The target is an antibiotic biosynthesis monooxygenase from Stappiaceae, and its partner here is a helical minibinder of 82 residues.

Target sequence: MTTPCLELVVFKVKDRARARIARRAAQDVVRNYEGFLSWSAYEACDDAGLFADVVMWRDLATAKAAGQKVISDPGFKAIMAEIDGLVSMAHYTADRMVEAETSAAA

Starting binder sequence: MSEAEKIAKKLIELLREGKYEEVIKIIAEVKEASLDLFKAVRDEQKKLAEKWKKKRRESGDPEIEEIAVASIAAQYALKAMA

The two are predicted to dock like this:
């Protein structure tokens, strides 16, 4: 049994257009890493150049192994070069999810 | 210069040289040897990353740009290997 791990990275980029291209290249590489489940890529609505990545891993161990692997991965070099400030990087496990109620036909 | 500052600067230099396996080895060794030292290196790297970001905004020098990238990469590595 595994406990899925959410990795949340919030960072500023030097140039939004280059960072989008570089992030997509990083996604193409990282999606093949052991334990990779998904990478949802976001941009802040009210702060140009602030990005958020929500990456799901099979467990904390695979998330940490991936964090070490990207340091030397050529496919990650371009996005690393676009980072202009690392606001946050941390790992999380789920607590509780609540969804909107399905409305009944009136 | 503190031991933590010396290590933080060494990580930046190794990253600029593309010596990624040495960076990983040093971080792992520091973490194994002393959690307090590891935290101090993380704190110093955060300071260095902010310093070089400021210098990058004030200068178009390509060498300063390389150091700024390496300082942020070092900060990233220390957080990823925590």
């Amino acid at each position: 049994m595994t406990t899925p791990c959410l990795e949340l990275v919030v960072f500023k980029v030097k140039d939004r257009a280059r960072a989008r291209i570089a992030r997509r290249a990083a996604q193409d590489v990282v999606r093949n890493y052991e334990g990779f489940l998904s990478w949802s890529a976001y941009e802040a609505c009210d702060d140009a150049g602030l990005f958020a990545d929500v990456v799901m891993w099979r467990d904390l161990a695979t998330a940490k192994a991936a964090g070490q692997k990207v340091i030397s991965d050529p496919g990650f070099k371009a996005i690393m070069a676009e980072i202009d400030g690392l606001v946050s990087m941390a790992h999380y496990t789920a607590d509780r999810m609540v969804e909107a109620e399905t409305s009944a036909a009136a | 210069m503190s031991e933590a500052e010396k290590i933080a600067k060494k990580l930046i230099e190794l990253l600029r040289e593309g010596k990624y396996e040495e960076v990983i080895k040093i971080i792992a060794e520091v973490k194994e040897a002393s959690l307090d030292l590891f935290k101090a290196v993380r704190d110093e790297q955060k300071k260095l990353a902010e310093k070089w970001k400021k210098k990058r905004r004030e200068s178009g020098d390509p060498e300063i740009e390389e150091i700024a990238v390496a300082s942020i990469a070092a900060q990233y590595a220390l957080k990823a290997m925590a």

The site spans helices and strands of the target. Its hydrophobic residues include V70, I71, F76, M80, I83, L86 and M89, and its polar and charged residues include K14, K64, Q68 and D84. All structures and binding outcomes described here are computed predictions, not measurements. Each mutant is built on the running best, initially the starting binder, and a mutation is carried forward only if it improves predicted binding.

## Mutant 1: L15A

L15, in binder helix 1, only grazes target I71. Owing to L15A, the complex is predicted to weaken. Alanine makes no lasting contact with the target. So marginal a contact hardly explains the loss, and leucine may also support the binder's own fold.

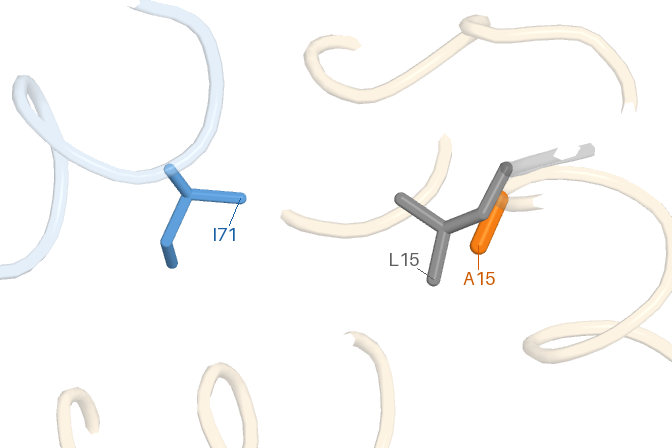
L15A beside target I71, with the old side chain in gray, the new one in orange and the target in blue. Only one of the repeated predictions is pictured each time, with dashes for its possible hydrogen bonds; some don't hold up in repeat predictions, and the text doesn't count them.

## Mutant 2: Y20I

Y20, in binder helix 2, rests against target S72. Benchmarked against the running best, Y20I ranks lower for predicted binding. Isoleucine touches both I71 and S72 of the target, so lost contact is not the explanation. The flat ring or hydroxyl of tyrosine may suit this partly polar surface better.

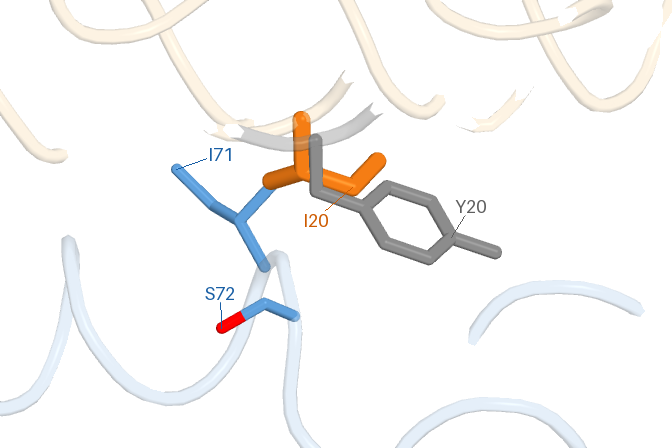
Y20I with target I71 and S72.

## Mutant 3: A73E

A73, in binder helix 4, lies against target M80. One would expect A73E to bind about as tightly as the running best. Glutamate keeps that contact and forms a salt bridge with target K77, which also gains a hydrogen bond with binder Y20. The cost of removing water from the charged groups may cancel these gains.

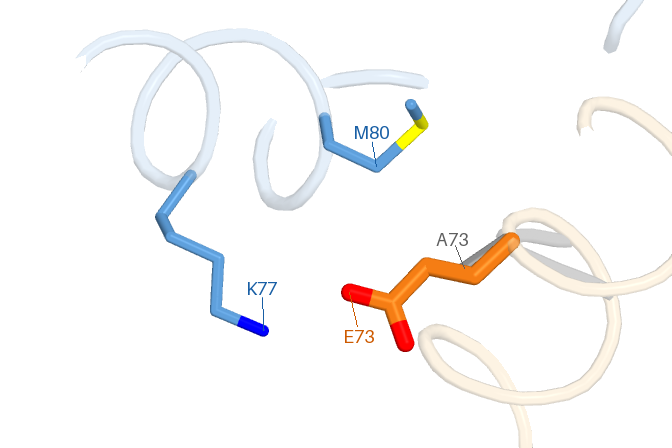
A73E with target K77 and M80.

## Mutant 4: A82Q

A82, the binder's last residue, hydrogen-bonds through its backbone to target K64. With A82Q, the modelled complex weakens greatly. That bond survives, but packing is lost elsewhere: binder K53, R56 and Y76 no longer press against target D84, K14 and L86, respectively. The longer side chain may shift how the binder sits, although the local contacts do not show how.

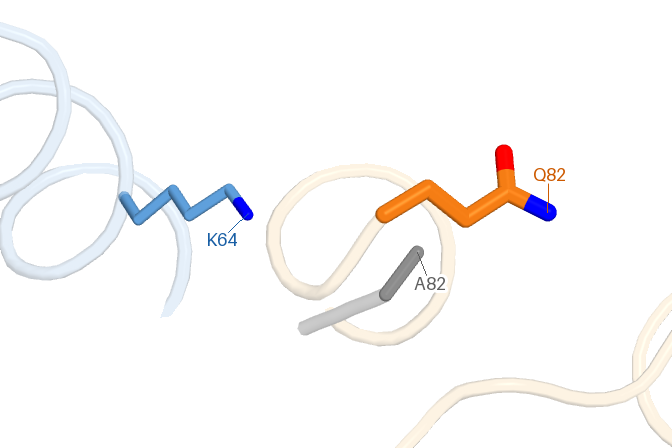
A82Q with target K64.

## Mutant 5: I72L

I72, in binder helix 4, meets target I83. Set against the running best, I72L ranks lower for predicted binding. Leucine retains the contact and also reaches target D84. Since the two side chains are isomers, shape is the likely cause, with isoleucine's branching perhaps fitting more closely.

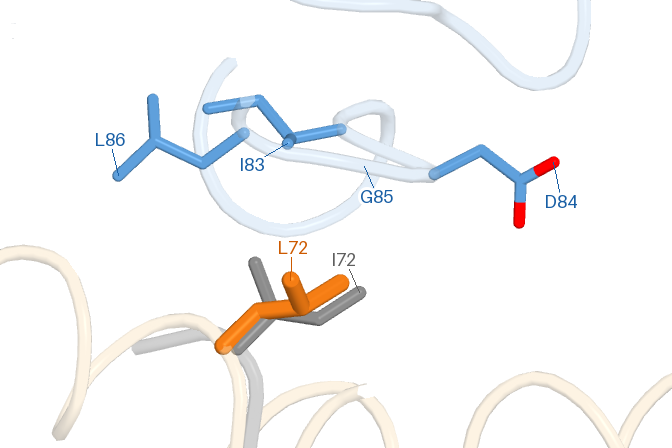
I72L with target I83, D84, G85 and L86.

## Mutant 6: Y76S

Y76, in binder helix 4, nestles among target V70, F76, M80, L86 and M89. One would expect Y76S to bind far more weakly than the running best. The mutant cannot be placed reliably on the target. Serine is probably too small and polar to fill the hydrophobic pocket that holds the ring.

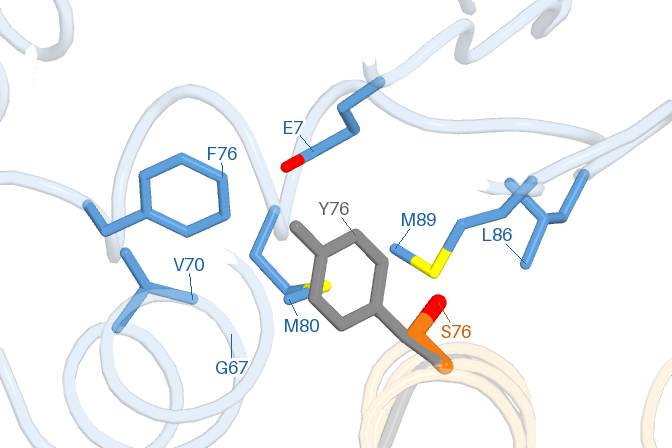
Y76S laid onto the running best's pose, with target residues including V70, F76, M80, L86 and M89.

## Mutant 7: R56L

R56, in binder helix 3, forms a salt bridge with target D84 and lies against target K14 despite their like charges. Owing to R56L, the complex is predicted to weaken. Leucine finds no steady partner on the target. Binder K53 gains a salt bridge to D84, but this apparently cannot replace what arginine supplies.

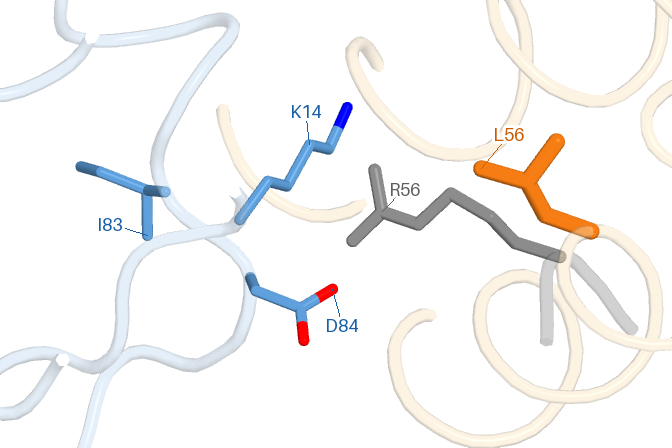
R56L with target K14, I83 and D84.

## Mutant 8: Y76D

Y76D again replaces the binder ring held in the pocket around target F76 and M80. Benchmarked against the running best, it ranks far lower for predicted binding. No dependable bound arrangement emerges. Like serine, aspartate would leave much of the pocket empty, and it would also bring a charge into nonpolar surroundings.

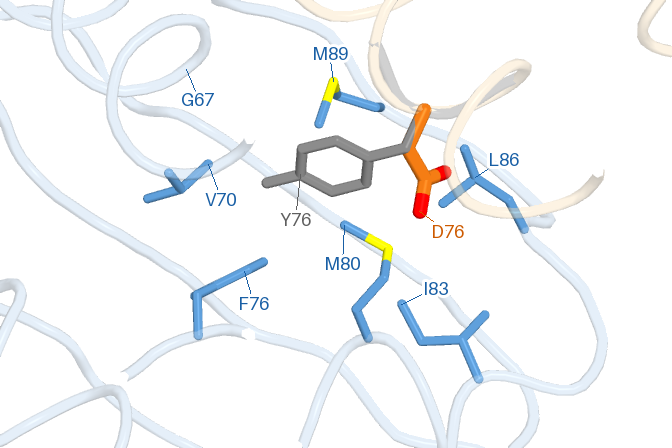
Y76D laid onto the running best's pose, with target residues including V70, F76, M80, I83, L86 and M89.

## Mutant 9: R56I

R56I removes the binder arginine that pairs with target D84 and touches target K14. One would expect this mutant to bind much more weakly than the running best. Its position on the target is uncertain. Neither leucine nor isoleucine can form the salt bridge, and isoleucine's β-branching may additionally strain helix 3, which could explain the larger loss.

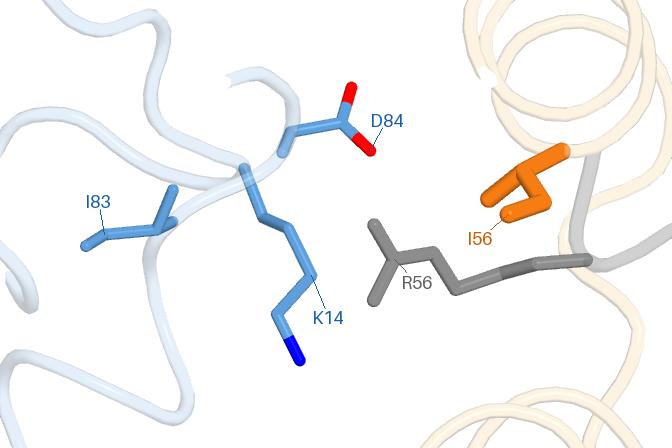
R56I laid onto the running best's pose, with target K14, I83 and D84.

## Mutant 10: A80L

A80, in binder helix 4, fits against target G67 and M89. With A80L, the modelled complex weakens. Leucine keeps both partners, reaches target K64 and Q68, and makes a backbone hydrogen bond to K64. Binder V69 and Y76 gain contacts with target M80 and I71, but binder Y76, A77 and M81 lose target F76, I71 and Q68, respectively. The added bulk appears to displace the helix.

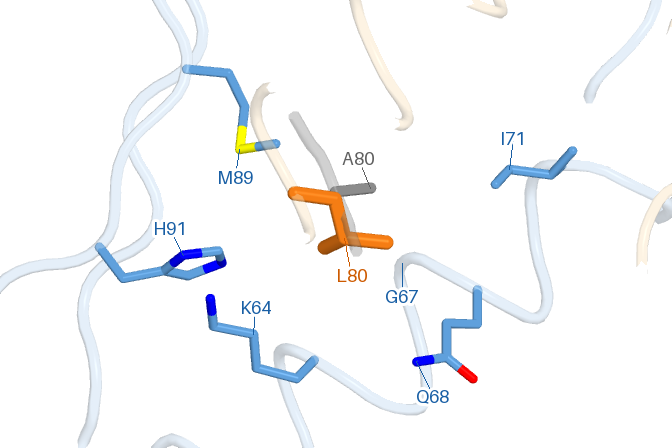
A80L with target K64, G67, Q68, I71, M89 and H91.

## Mutant 11: A77L

A77, in binder helix 4, touches target I71. Compared with the running best, A77L ranks higher for predicted binding and is carried forward. Leucine contacts both I71 and Q68 of the target, probably filling space that alanine's methyl group leaves open.

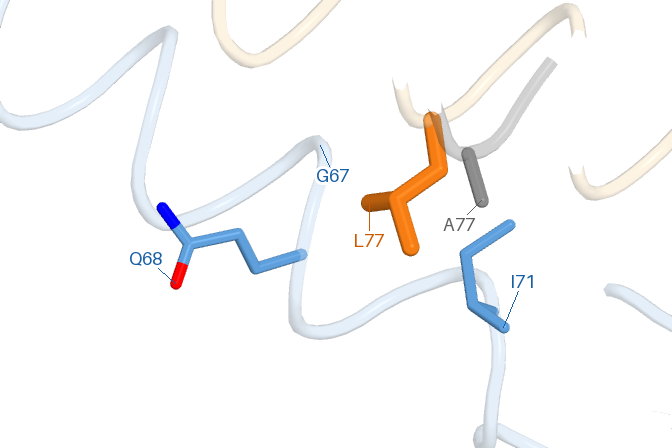
A77L with target G67, Q68 and I71.

## Mutant 12: A73G

A73G removes the binder methyl group that rests on target M80. One would expect this mutant to bind about as tightly as the running best, which now contains L77. Glycine only brushes target I71 and M80, and binder L77 loses its contact with I71. Together with A73E, this suggests that the side chain at position 73 contributes little. Alanine stays.

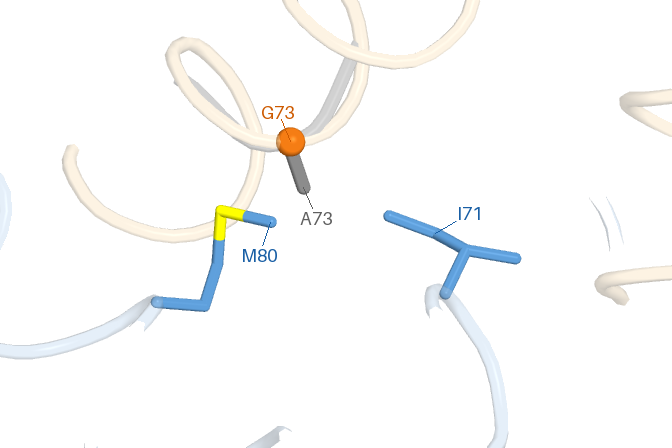
A73G with target I71 and M80.

## Mutant 13: L77T

Binder L77 spans target Q68 and I71. With L77T, the complex is predicted to remain about as stable as before. Threonine touches only I71, so the Q68 contact seems dispensable, and a side chain somewhat larger than alanine may be enough. The running best keeps leucine.

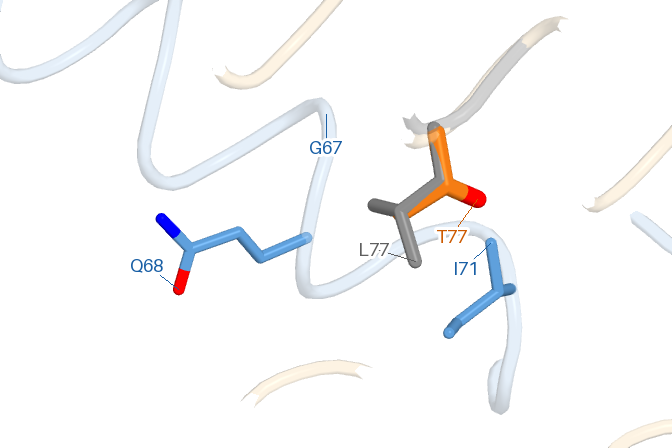
L77T with target G67, Q68 and I71.

## Mutant 14: K79N

K79, in binder helix 4, lies across target L86 and M89. Benchmarked against the running best, K79N ranks higher for predicted binding and is kept alongside A77L. Asparagine touches only M89, while binder Q75 gains a hydrogen bond to the backbone of target L86. The shorter, neutral side chain may give Q75 room to reach the strand.

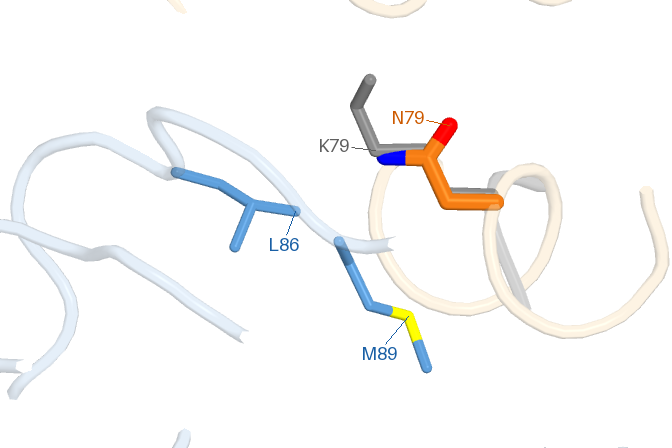
K79N with target L86 and M89.

## Mutant 15: A80F

A80F places a ring where the binder's alanine meets target G67 and M89. One would expect this mutant to bind far more weakly than the running best. Phenylalanine adds contacts with target E7 and H91, and binder K53 gains a hydrogen bond to the backbone of target D84. However, binder Q75 loses its bond to target L86, and binder L77 leaves target Q68. As with A80L, the space opposite the target's glycine seems too tight for a large residue.

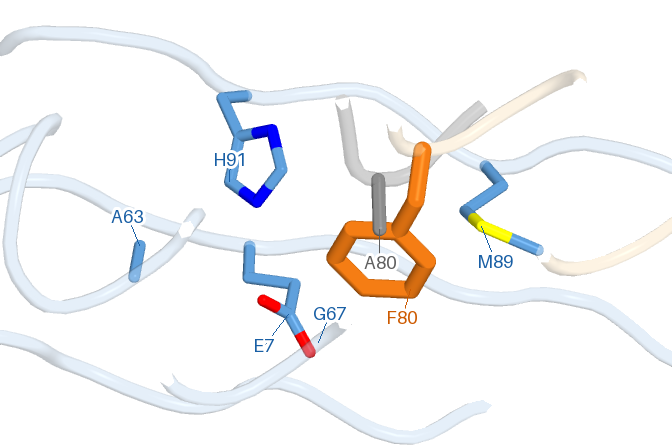
A80F with target E7, A63, G67, M89 and H91.

## Mutant 16: K53V

In the running best, K53 of binder helix 3 leans on target D84 without a hydrogen bond. Owing to K53V, the complex is predicted to strengthen, and the mutation is retained. Valine preserves the contact, and binder R57 gains a hydrogen bond to the D84 backbone. Removing a long, positive side chain may let this nearby arginine approach.

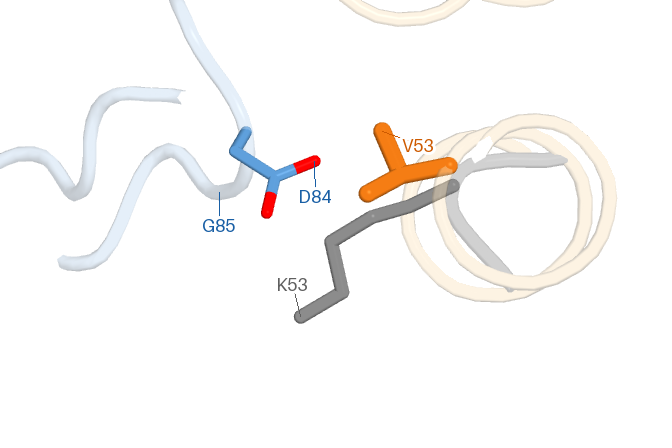
K53V with target D84 and G85.

## Mutant 17: L15F

L15F enlarges the binder leucine that only skims target I71. Set against the running best, it ranks about equally for predicted binding, so leucine stays. Phenylalanine makes firmer contact with I71, without evident benefit. Given the loss with alanine, hydrophobic bulk here may matter more than the contact itself.

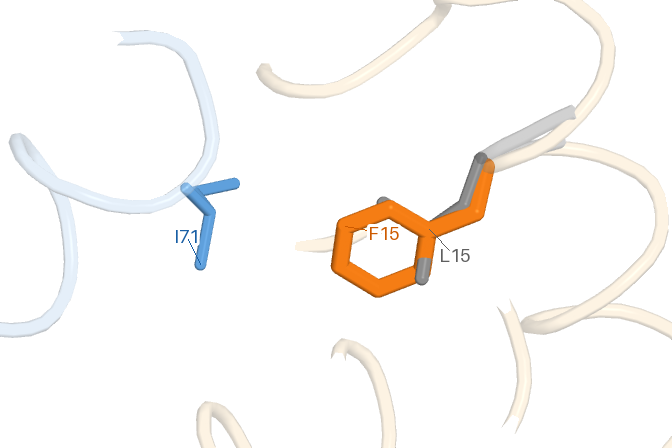
L15F with target I71.

## What the predictions favor

The best design overall is mutant 16, which combines K53V, A77L and K79N. It ranks far above the starting binder for predicted binding, and its interface is modelled with confidence.

Final binder sequence: MSEAEKIAKKLIELLREGKYEEVIKIIAEVKEASLDLFKAVRDEQKKLAEKWVKKRRESGDPEIEEIAVASIAAQYLLNAMA

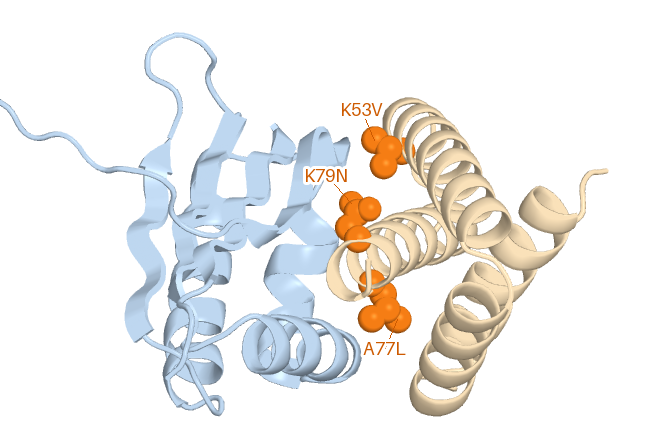
The final complex, with the target in pale blue, the binder in pale orange and the side chains changed by K53V, A77L and K79N as orange spheres.

Binder helix 4 carries most of the interface. The predictions favor tyrosine at position 76 to fill the target's hydrophobic pocket, isoleucine at 72 against target I83, and a small alanine at 80 opposite target G67. Position 77 does well with leucine or threonine against target I71. At 79, asparagine is preferred to lysine, perhaps because it lets binder Q75 bond to the target's backbone, while position 73 tolerates both glycine and glutamate.

Binder helix 3 supplies a polar anchor around target D84. Here the predictions favor arginine at 56 and valine at 53, and in the final design both R56 and R57 form salt bridges with that aspartate. Elsewhere on the binder, they favor tyrosine at 20 and a large hydrophobic residue at 15.

The changes to avoid are small polar or charged residues at binder position 76, aliphatic replacements at 56, bulk at 80 and glutamine in place of the terminal alanine. Extra contacts alone are a poor guide, because the predictions favor additions that leave the rest of the interface in place.